# Designing an antibody against a four helix bundle protein

The target is a four helix bundle protein from Okeania sp. KiyG1.

Target sequence: MRESEYAESRADFVHQLRIAIKEANETQYWLELLHQADYINKKGFKSINQDCIEVIKILIAIIKSTTKNNY

Starting antibody Fv, with its heavy (H:) and light (L:) chains each numbered sequentially: VH: EVQLVQSGAELKKPGESLKISCKASGYGSPHFFLVWVRQMPGEGLEWMGSILIANSIKRYSLSFEGRVTFSVDKSTTTAYLQWSSLKVSDSAIYYCARLRSSESLNIYFDPWGQGTLVTVSS VL: DIVMTQSPSSLSASVGDRVTITCRASQSISNYLNWYQQKPGKAPKVLIYAASSLQSGIPSRFSGSGSGSHFTLTISSLQPEDFATYYCQESYDPIQFTFGQGTKVEIK

Computed backbone of the complex, before any changes:
């Protein structure tokens, strides 16, 4: 019961993180299109893209930690 | 430059609700993680949990799950920490901080907000 | 949970002294270890991440070393502004971060 709830919560958490990685990657794609269409300047584009990269790194670290402990 | 600005000190009674804030000032996007950290009087630091501003994905520390609620306002890049019913034992300084990651995935907290003192007494 | 234990809990030192603070983890955490400084009434500030990487803007008298389960923070020549409490923090488990209990460095 407690162990089962913990395991389900952990799997749902990992699933939510994988969705967040997908959303972050899609955001990088849209930022690139807006930059190409001159909606945001080069400095603004670079800054937001770096933030997305950092979020992806943190999400990867969390997923690695969580799946490593799934045994 | 990004700054984390927290709401002012609170003096509350047991049983009251409370919502405190942490606003990312000078920051134009919601793509970052914030953490909440508790420091009880005369004691060390305790991680309470993390939240991704962009989509409200959150993880509570086991010690705090069910005791507090995290929320965000993405449009203002503001995170909130809430209690539905305060206890005297909730008296502490509460910090927010941003998660950073090195290239090798070492995660650390930088910058920190200035802290919000919460005092709960009857 | 990974338990982080600092030693000593407090120490007294004079300006110019070499100060060493240790942090031990209850399991191997590789180099996923950070050090923070907290002055009275102020928020913590990161000094070192990844066990030995000095954060930008931090004086070079601060250094970190160690890997696995044993880590040290060294202040090579203590300055008046270094009297503070120091915390280690593991980031090996980023869904349950834990801090050491702190080491208070006081003026002798």
């Amino acid at each position: 019961m407690r162990e089962s709830e913990y395991a389900e919560s952990r799997a749902d958490f990992v699933h939510q993180l994988r969705i967040a990685i997908k959303e972050a990657n899609e955001t990088q794609y849209w930022l690139e299109l807006l930059h190409q269409a001159d909606y945001i300047n080069k400095k603004g584009f670079k800054s937001i893209n770096q933030d997305c990269i950092e979020v992806i790194k943190i999400l990867i670290a969390i997923i690695k930690s969580t799946t490593k402990n799934n045994y | 430059e990004v700054q984390l600005v927290q709401s002012g000190a609170e003096l509350k009674k047991p049983g009251e609700s409370l919502k405190i804030s942490c606003k990312a000032s000078g920051y134009g996007s919601p793509h970052f993680f914030l953490v909440w950290v508790r420091q009880m009087p005369g004691e060390g630091l305790e991680w309470m949990g993390s939240i991704l501003i962009a989509n409200s994905i959150k993880r509570y520390s086991l010690s705090f799950e069910g005791r507090v609620t995290f929320s965000v306002d993405k449009s203002t890049t503001t995170a909130y920490l809430q209690w539905s019913s305060l206890k005297v034992s909730d008296s502490a300084i509460y910090y927010c901080a941003r998660l950073r990651s090195s290239e090798s995935l070492n995660i650390y907290f930088d910058p920190w907000g200035q802290g919000t003192l919460v005092t709960v007494s009857s | 949970d990974i338990v982080m234990t600092q030693s000593p809990s407090s120490l007294s030192a004079s300006v110019g002294d070499r100060v060493t603070i240790t942090c031990r983890a209850s399991q191997s955490i590789s180099n996923y270890l950070n050090w923070y400084q907290q002055k009275p009434g102020k928020a913590p500030k990161v000094l070192i991440y990844a066990a030995s990487s000095l954060q930008s803007g931090i004086p070079s008298r601060f250094s970190g070393s160690g890997s696995g389960s044993h880590f040290t923070l060294t202040i090579s020549s203590l300055q008046p502004e270094d009297f503070a409490t120091y915390y280690c923090q593991e980031s090996y488990d980023p869904i349950q971060f834990t801090f050491g209990q702190g080491t208070k460095v006081e003026i002798k």

All structures and binding changes described here are computed predictions, and none has been checked by measurement.

## CDR-H1 and CDR-H3

What happens when the starting design, the first reference, receives H:F32A/H:L99W/H:I107R? H:F32 grazes target V55, while H:L99 and H:I107 both lie against target I58.

The mutant is predicted to bind more weakly and is set aside. It has no reliable pose, so its contacts are unknown. A bulky tryptophan and a charged arginine may both fit poorly around the nonpolar I58, but no single change can be blamed.

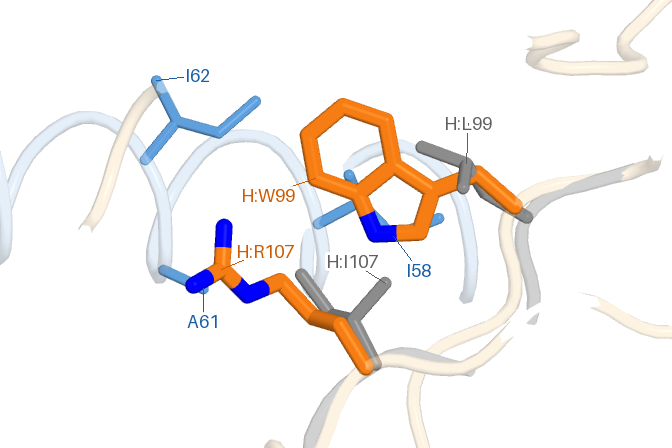
H:I107R and H:L99W near target I58, A61 and I62, with old side chains in gray, new ones in orange and target residues in blue. The close-ups each come from a single predicted structure, whose polar contacts are dashed; the text goes by what most predictions agree on, which may be fewer bonds.

How does H:S101A fare? This CDR-H3 serine rests on target I58 and hydrogen bonds to target E54 through its backbone.

The change is predicted to be helpful, and the mutant becomes the reference. Alanine keeps the backbone bond and the I58 contact and also meets target K57, although L:Y92 loses its hydrogen bond to target K68. A small nonpolar group probably suits this spot better than a hydroxyl.

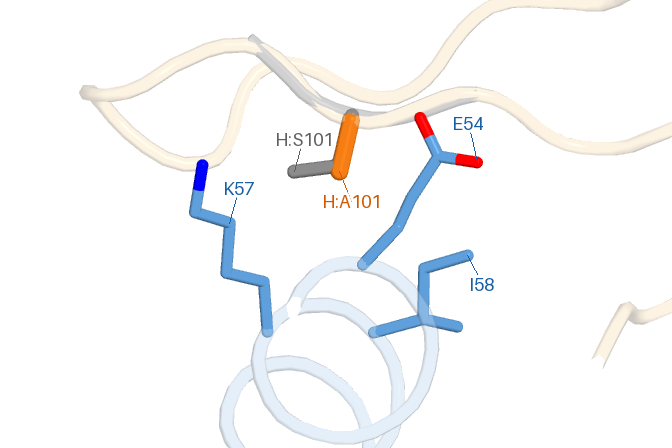
H:S101A with target E54, K57 and I58.

What does H:G28I/H:H31F do in CDR-H1? H:G28 has no lasting contact with the target, and H:H31 sits against target D51 and C52.

This mutant is predicted to bind more tightly, and both changes are carried forward. H:F31 adds target T27 to the histidine's contacts, and H:I28 brushes D51. Nearby, H:S29 gains target I48, while H:F33 loses target V55. More nonpolar surface against the helices is a plausible cause, though the two contributions cannot be separated.

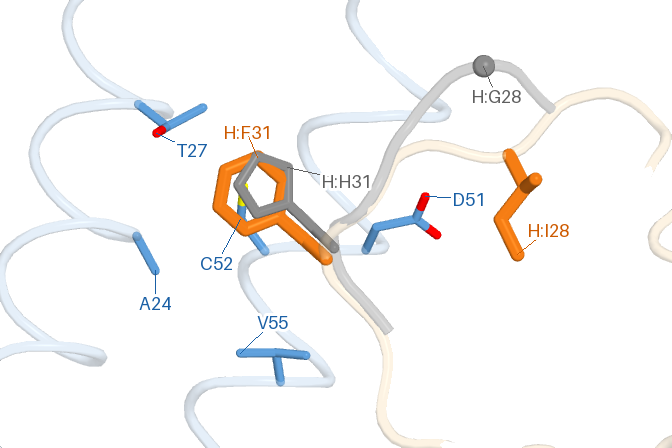
H:H31F and H:G28I with target T27, D51, C52 and V55.

And H:F32E/H:F33W, further along the loop? H:F32 only skims target V55, whereas H:F33 covers target I58, L59 and I62.

The pair is expected to hurt a great deal and is dropped. No dependable pose emerges. Tryptophan may be too large for the nonpolar patch, or glutamate may disturb the loop and bring negative charge toward the acidic target residues D51 and E54.

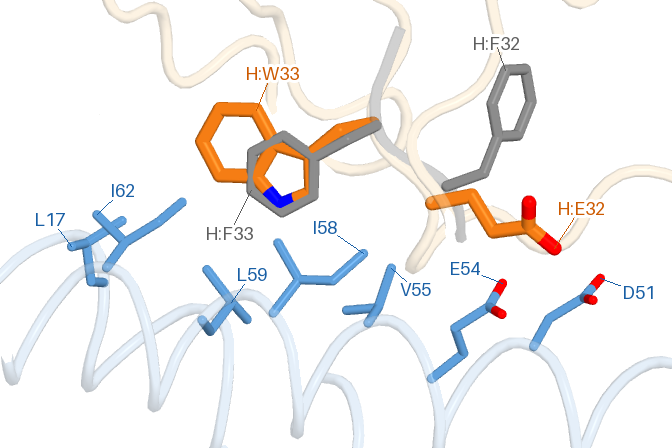
H:F33W and H:F32E near target D51, E54, V55, I58, L59 and I62.

## CDR-H2, CDR-L3 and CDR-H3

What is the effect of H:L52R? The leucine, in CDR-H2, leans on target V55.

Arginine is predicted to be very harmful, so the reference stands. The model cannot place this mutant with confidence. A likely explanation is that a charged group sheds its water at a nonpolar surface and gets little in return.

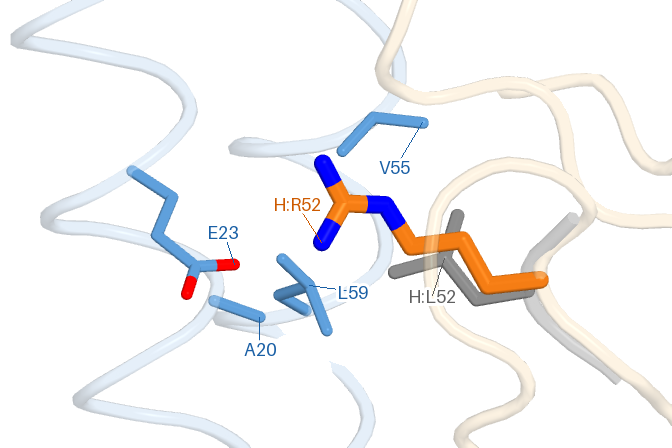
H:L52R near target A20, E23, V55 and L59.

How about L:I95Y in CDR-L3? The isoleucine is in contact with target I62.

This mutant is predicted to bind far more weakly and is not kept. Its pose is too uncertain to read contacts from, but a long, rigid ring with a polar tip may fit badly where a compact aliphatic group sat.

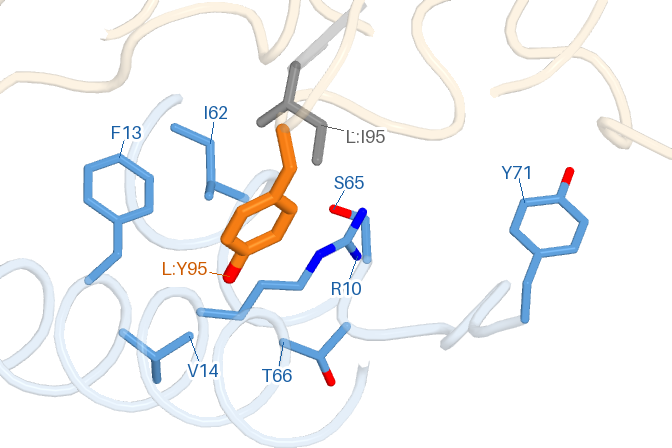
L:I95Y near target F13, I62, S65 and T66.

What follows from H:N55V? This CDR-H2 asparagine forms a hydrogen bond with target E23.

The change is expected to hurt, and asparagine stays. Valine makes only glancing contact with target A20 and E23. H:I57 gains target F13 and H:L62 gains target Y6, but L:D93 loses its hydrogen bond to target S65 and L:P94 leaves target A61. Valine cannot hydrogen bond to a carboxylate through its side chain, which may explain part of the cost.

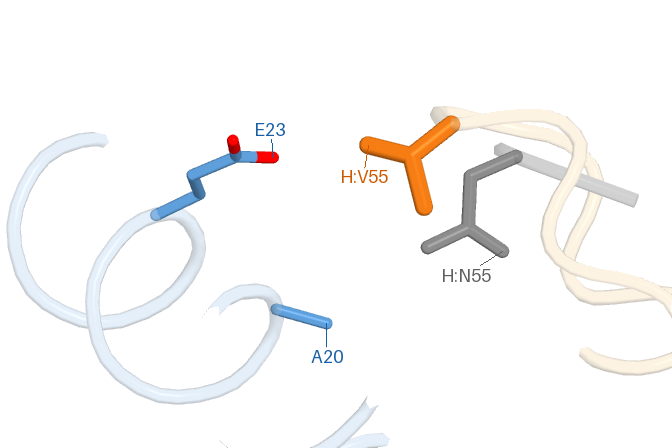
H:N55V with target A20 and E23.

Does H:L105I make a difference? The CDR-H3 leucine lies along target K57.

The swap is predicted to be harmless but no improvement, so the reference keeps leucine. Isoleucine makes the same contact, which suggests that either isomer can cover the hydrocarbon part of the lysine.

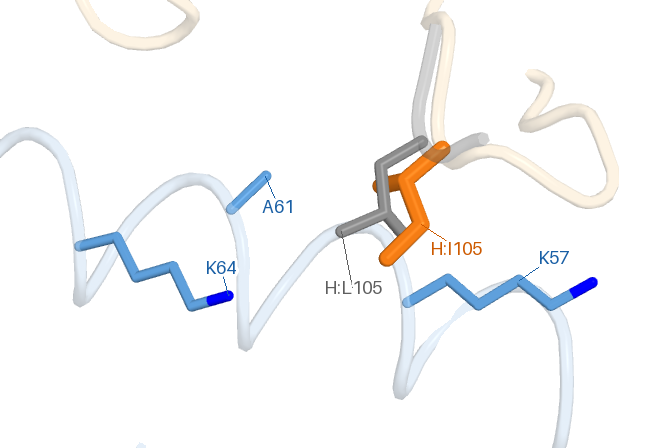
H:L105I with target K57, A61 and K64.

## Across the heavy-chain face

What does H:F33Q/H:A101K bring? H:F33 spans target I58, L59 and I62. H:A101 touches target K57 and I58 and bonds to target E54 through its backbone.

The mutant is predicted to bind much more weakly and is discarded. It yields no trustworthy pose. Glutamine takes an aromatic ring off a hydrophobic patch, and lysine puts a long, positive side chain beside K57, so either could be responsible.

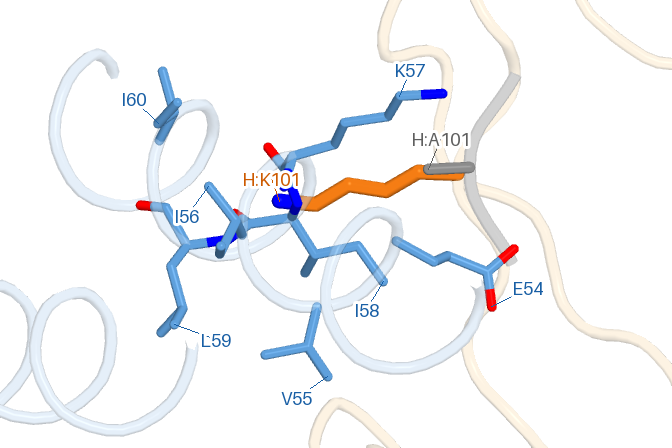
H:A101K near target E54, K57 and I58.

How does the design respond to H:L52I/H:I57R/H:I107P? H:L52 contacts target V55, H:I57 contacts target Q16 and L17, and H:I107 contacts target I58.

Together the changes are predicted to be very harmful, and none is retained. Without a credible pose, the cause is open. Arginine brings charge to a partly nonpolar site, proline restricts the CDR-H3 backbone, and isoleucine alters the shape presented to V55.

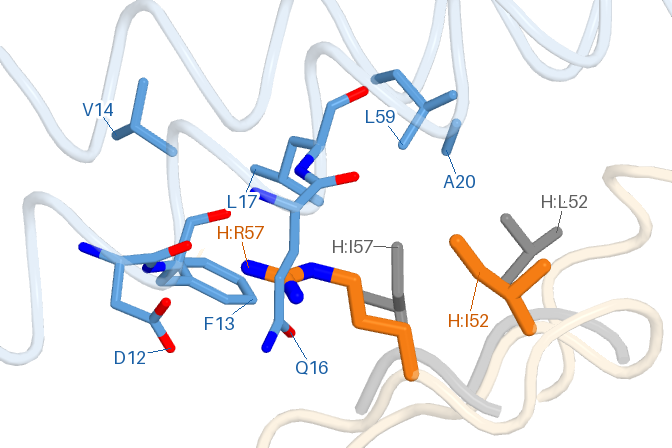
H:I57R and H:L52I near target Q16, L17 and A20.

What about H:Y27E/H:F33Y/L:D93G? H:Y27 just reaches target S47, H:F33 lies on target I58, L59 and I62, and L:D93 hydrogen bonds to target S65.

This set is expected to hurt badly, leaving the reference unchanged. The pose is again unresolved. Burying a hydroxyl at H:33 could be costly, as could the new charge at H:27 or the loss of the L:D93 side chain. Every H:F33 replacement so far comes with other changes, so the case for phenylalanine is only suggestive.

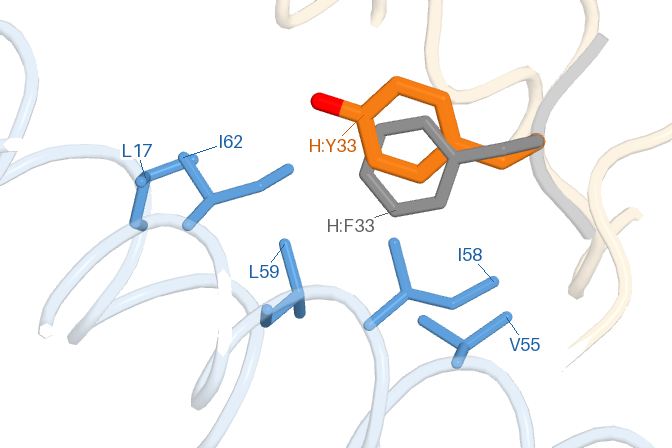
H:F33Y near target V55, I58, L59 and I62.

Where does H:L52Y lead? In the reference, the leucine still rests against target V55.

The mutant is predicted to bind far more tightly and takes over as the reference. Tyrosine keeps V55 and reaches target A20 on another helix, while H:F33 regains V55. The ring probably fills space between the helices that leucine leaves open. Given the arginine result, the site seems to accept extra bulk when it is flat and uncharged.

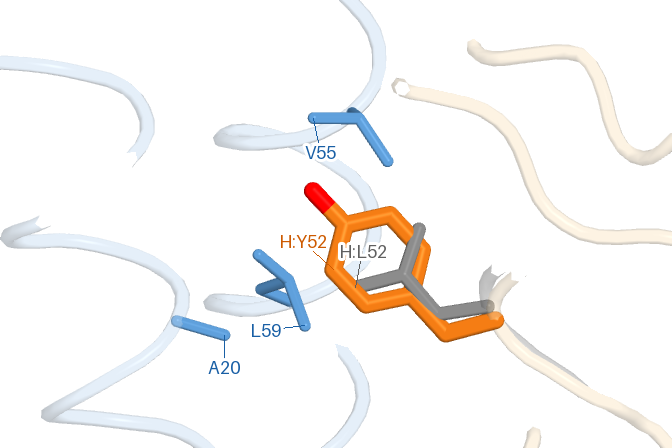
H:L52Y with target A20, V55 and L59.

What comes of H:F31L/H:R100G/H:E103K? H:F31 sits among target T27, I48, D51 and C52. H:R100 lies against target E54 and forms a salt bridge with it, and H:E103 lightly touches target K57.

The combination is predicted to be very harmful and is left behind. No convincing pose is found. Each change has a possible cost: leucine covers less surface, glycine cannot form the salt bridge, and lysine places a like charge near K57.

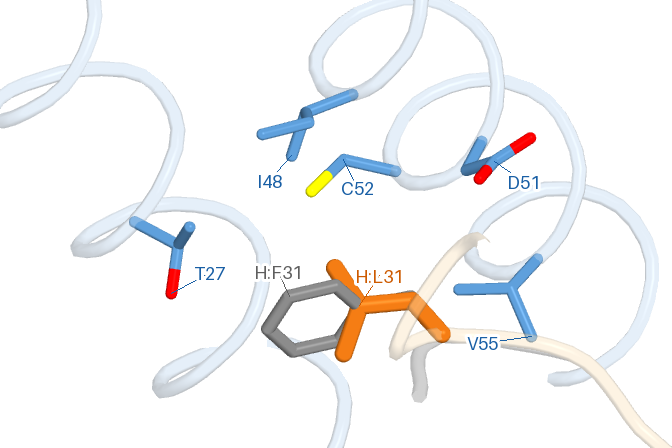
H:F31L near target T27, I48, D51 and C52.

## CDR-L3 and its heavy-chain partners

How does H:S29A/H:Y52F/L:I95P compare? H:S29 touches target I48 and hydrogen bonds to target D51. H:Y52 contacts target A20 and V55, and L:I95 now contacts target I62 and Y71.

This mutant is predicted to bind far more weakly, so the reference holds. H:A29 has no stable contact, and H:F31 also loses I48. H:F52 keeps both of the tyrosine's partners, while L:P95 meets target F13 and I62. New contacts of H:I107 with target A61 and L:Y92 with target K68 evidently do not compensate. The lost D51 bond is one candidate cause, but the proline or the missing tyrosine hydroxyl may also matter.

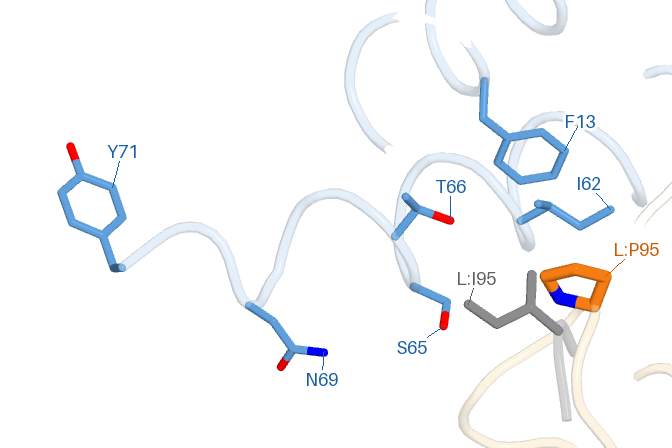
L:I95P with target F13, I62, S65 and Y71.

What does L:I95F do on its own? The isoleucine it replaces lies against target I62 and Y71.

The change is expected to hurt and is not adopted. Phenylalanine reaches target R10, F13, V14, I62 and T66, and hydrogen bonds form from H:N55 to target E23 and from H:R59 to target Y6. However, H:R59 comes close to the like-charged R10, H:I107 leaves target I58, L:P94 leaves target A61, and L:D93 loses its bond to target S65. The ring appears to win its contacts by shifting the rest of the interface.

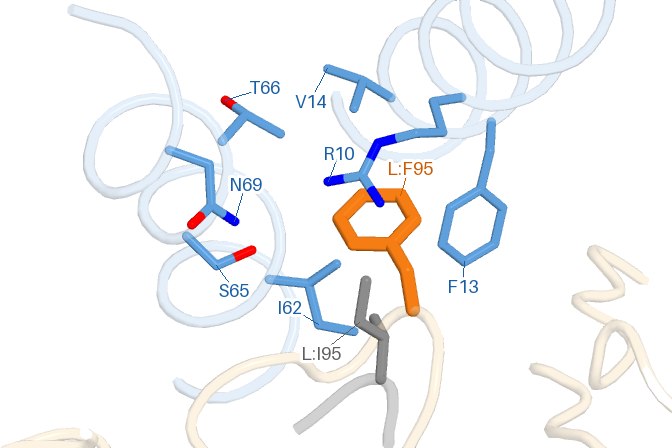
L:I95F with target R10, F13, V14, I62 and T66.

What results from H:S102T/H:Y108W/L:P94A? H:S102 grazes target K57, H:Y108 has no persistent target contact, and L:P94 rests on target A61, I62 and S65.

The mutant is predicted to bind more tightly, and all three changes are kept. H:T102 still only grazes K57, and H:W108 stays off the target. L:A94 retains A61 and I62 and forms a backbone hydrogen bond to S65. H:L105 spreads onto target I60, A61 and K64, while H:A101 loses K57 and L:D93 loses its S65 bond. Replacing proline frees a backbone NH, and the heavy-chain changes may reseat CDR-H3, but no change is tested alone.

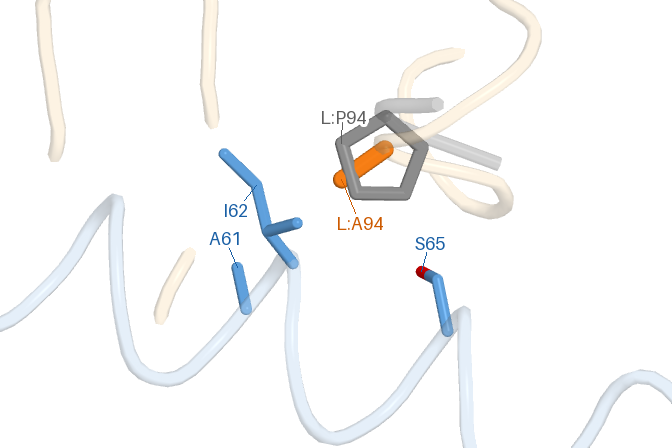
L:P94A with target A61, I62 and S65.

## What this target wants

The best design overall carries H:G28I/H:H31F/H:L52Y/H:S101A/H:S102T/H:Y108W/L:P94A. It is predicted to bind far more tightly than the start, and its interface is modelled with confidence.

Final sequence: VH: EVQLVQSGAELKKPGESLKISCKASGYISPFFFLVWVRQMPGEGLEWMGSIYIANSIKRYSLSFEGRVTFSVDKSTTTAYLQWSSLKVSDSAIYYCARLRATESLNIWFDPWGQGTLVTVSS VL: DIVMTQSPSSLSASVGDRVTITCRASQSISNYLNWYQQKPGKAPKVLIYAASSLQSGIPSRFSGSGSGSHFTLTISSLQPEDFATYYCQESYDAIQFTFGQGTKVEIK

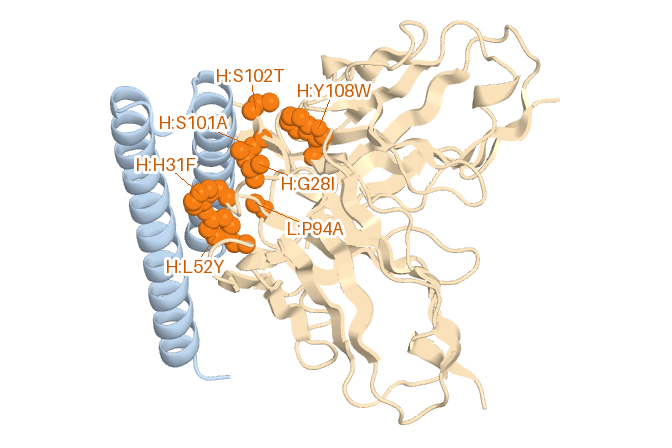
The whole final complex, with the target in pale blue, the binder in pale orange and side chains that differ from the start as orange spheres.

The predictions favor nonpolar cover for target V55, I58, L59 and I62, supplied by phenylalanine at H:33 and aliphatic residues at H:99 and H:107. The clearest single gain is tyrosine at H:52, bridging target A20 and V55. Alanine suits H:101. Isoleucine at H:28 and phenylalanine at H:31 are favored as a pair, around target T27, I48, D51 and C52, while H:I57 covers target F13, Q16 and L17.

Polar target residues take complementary partners in the models. H:R98 pairs with D51 and E54, H:R100 with E54, and H:E103 with K57. H:S29 hydrogen bonds to D51, and the backbones of L:Y92 and L:A94 to S65. Asparagine is preferred to valine at H:55, and H:105 accepts leucine or isoleucine.

The predictions argue against arginine at H:52 and aromatic rings at L:95, even a ring that touches more of the target. Less certainly, because the evidence comes from combined changes, they discourage replacing H:F33, putting charge on the nonpolar patches, and removing the partners of target D51 and E54.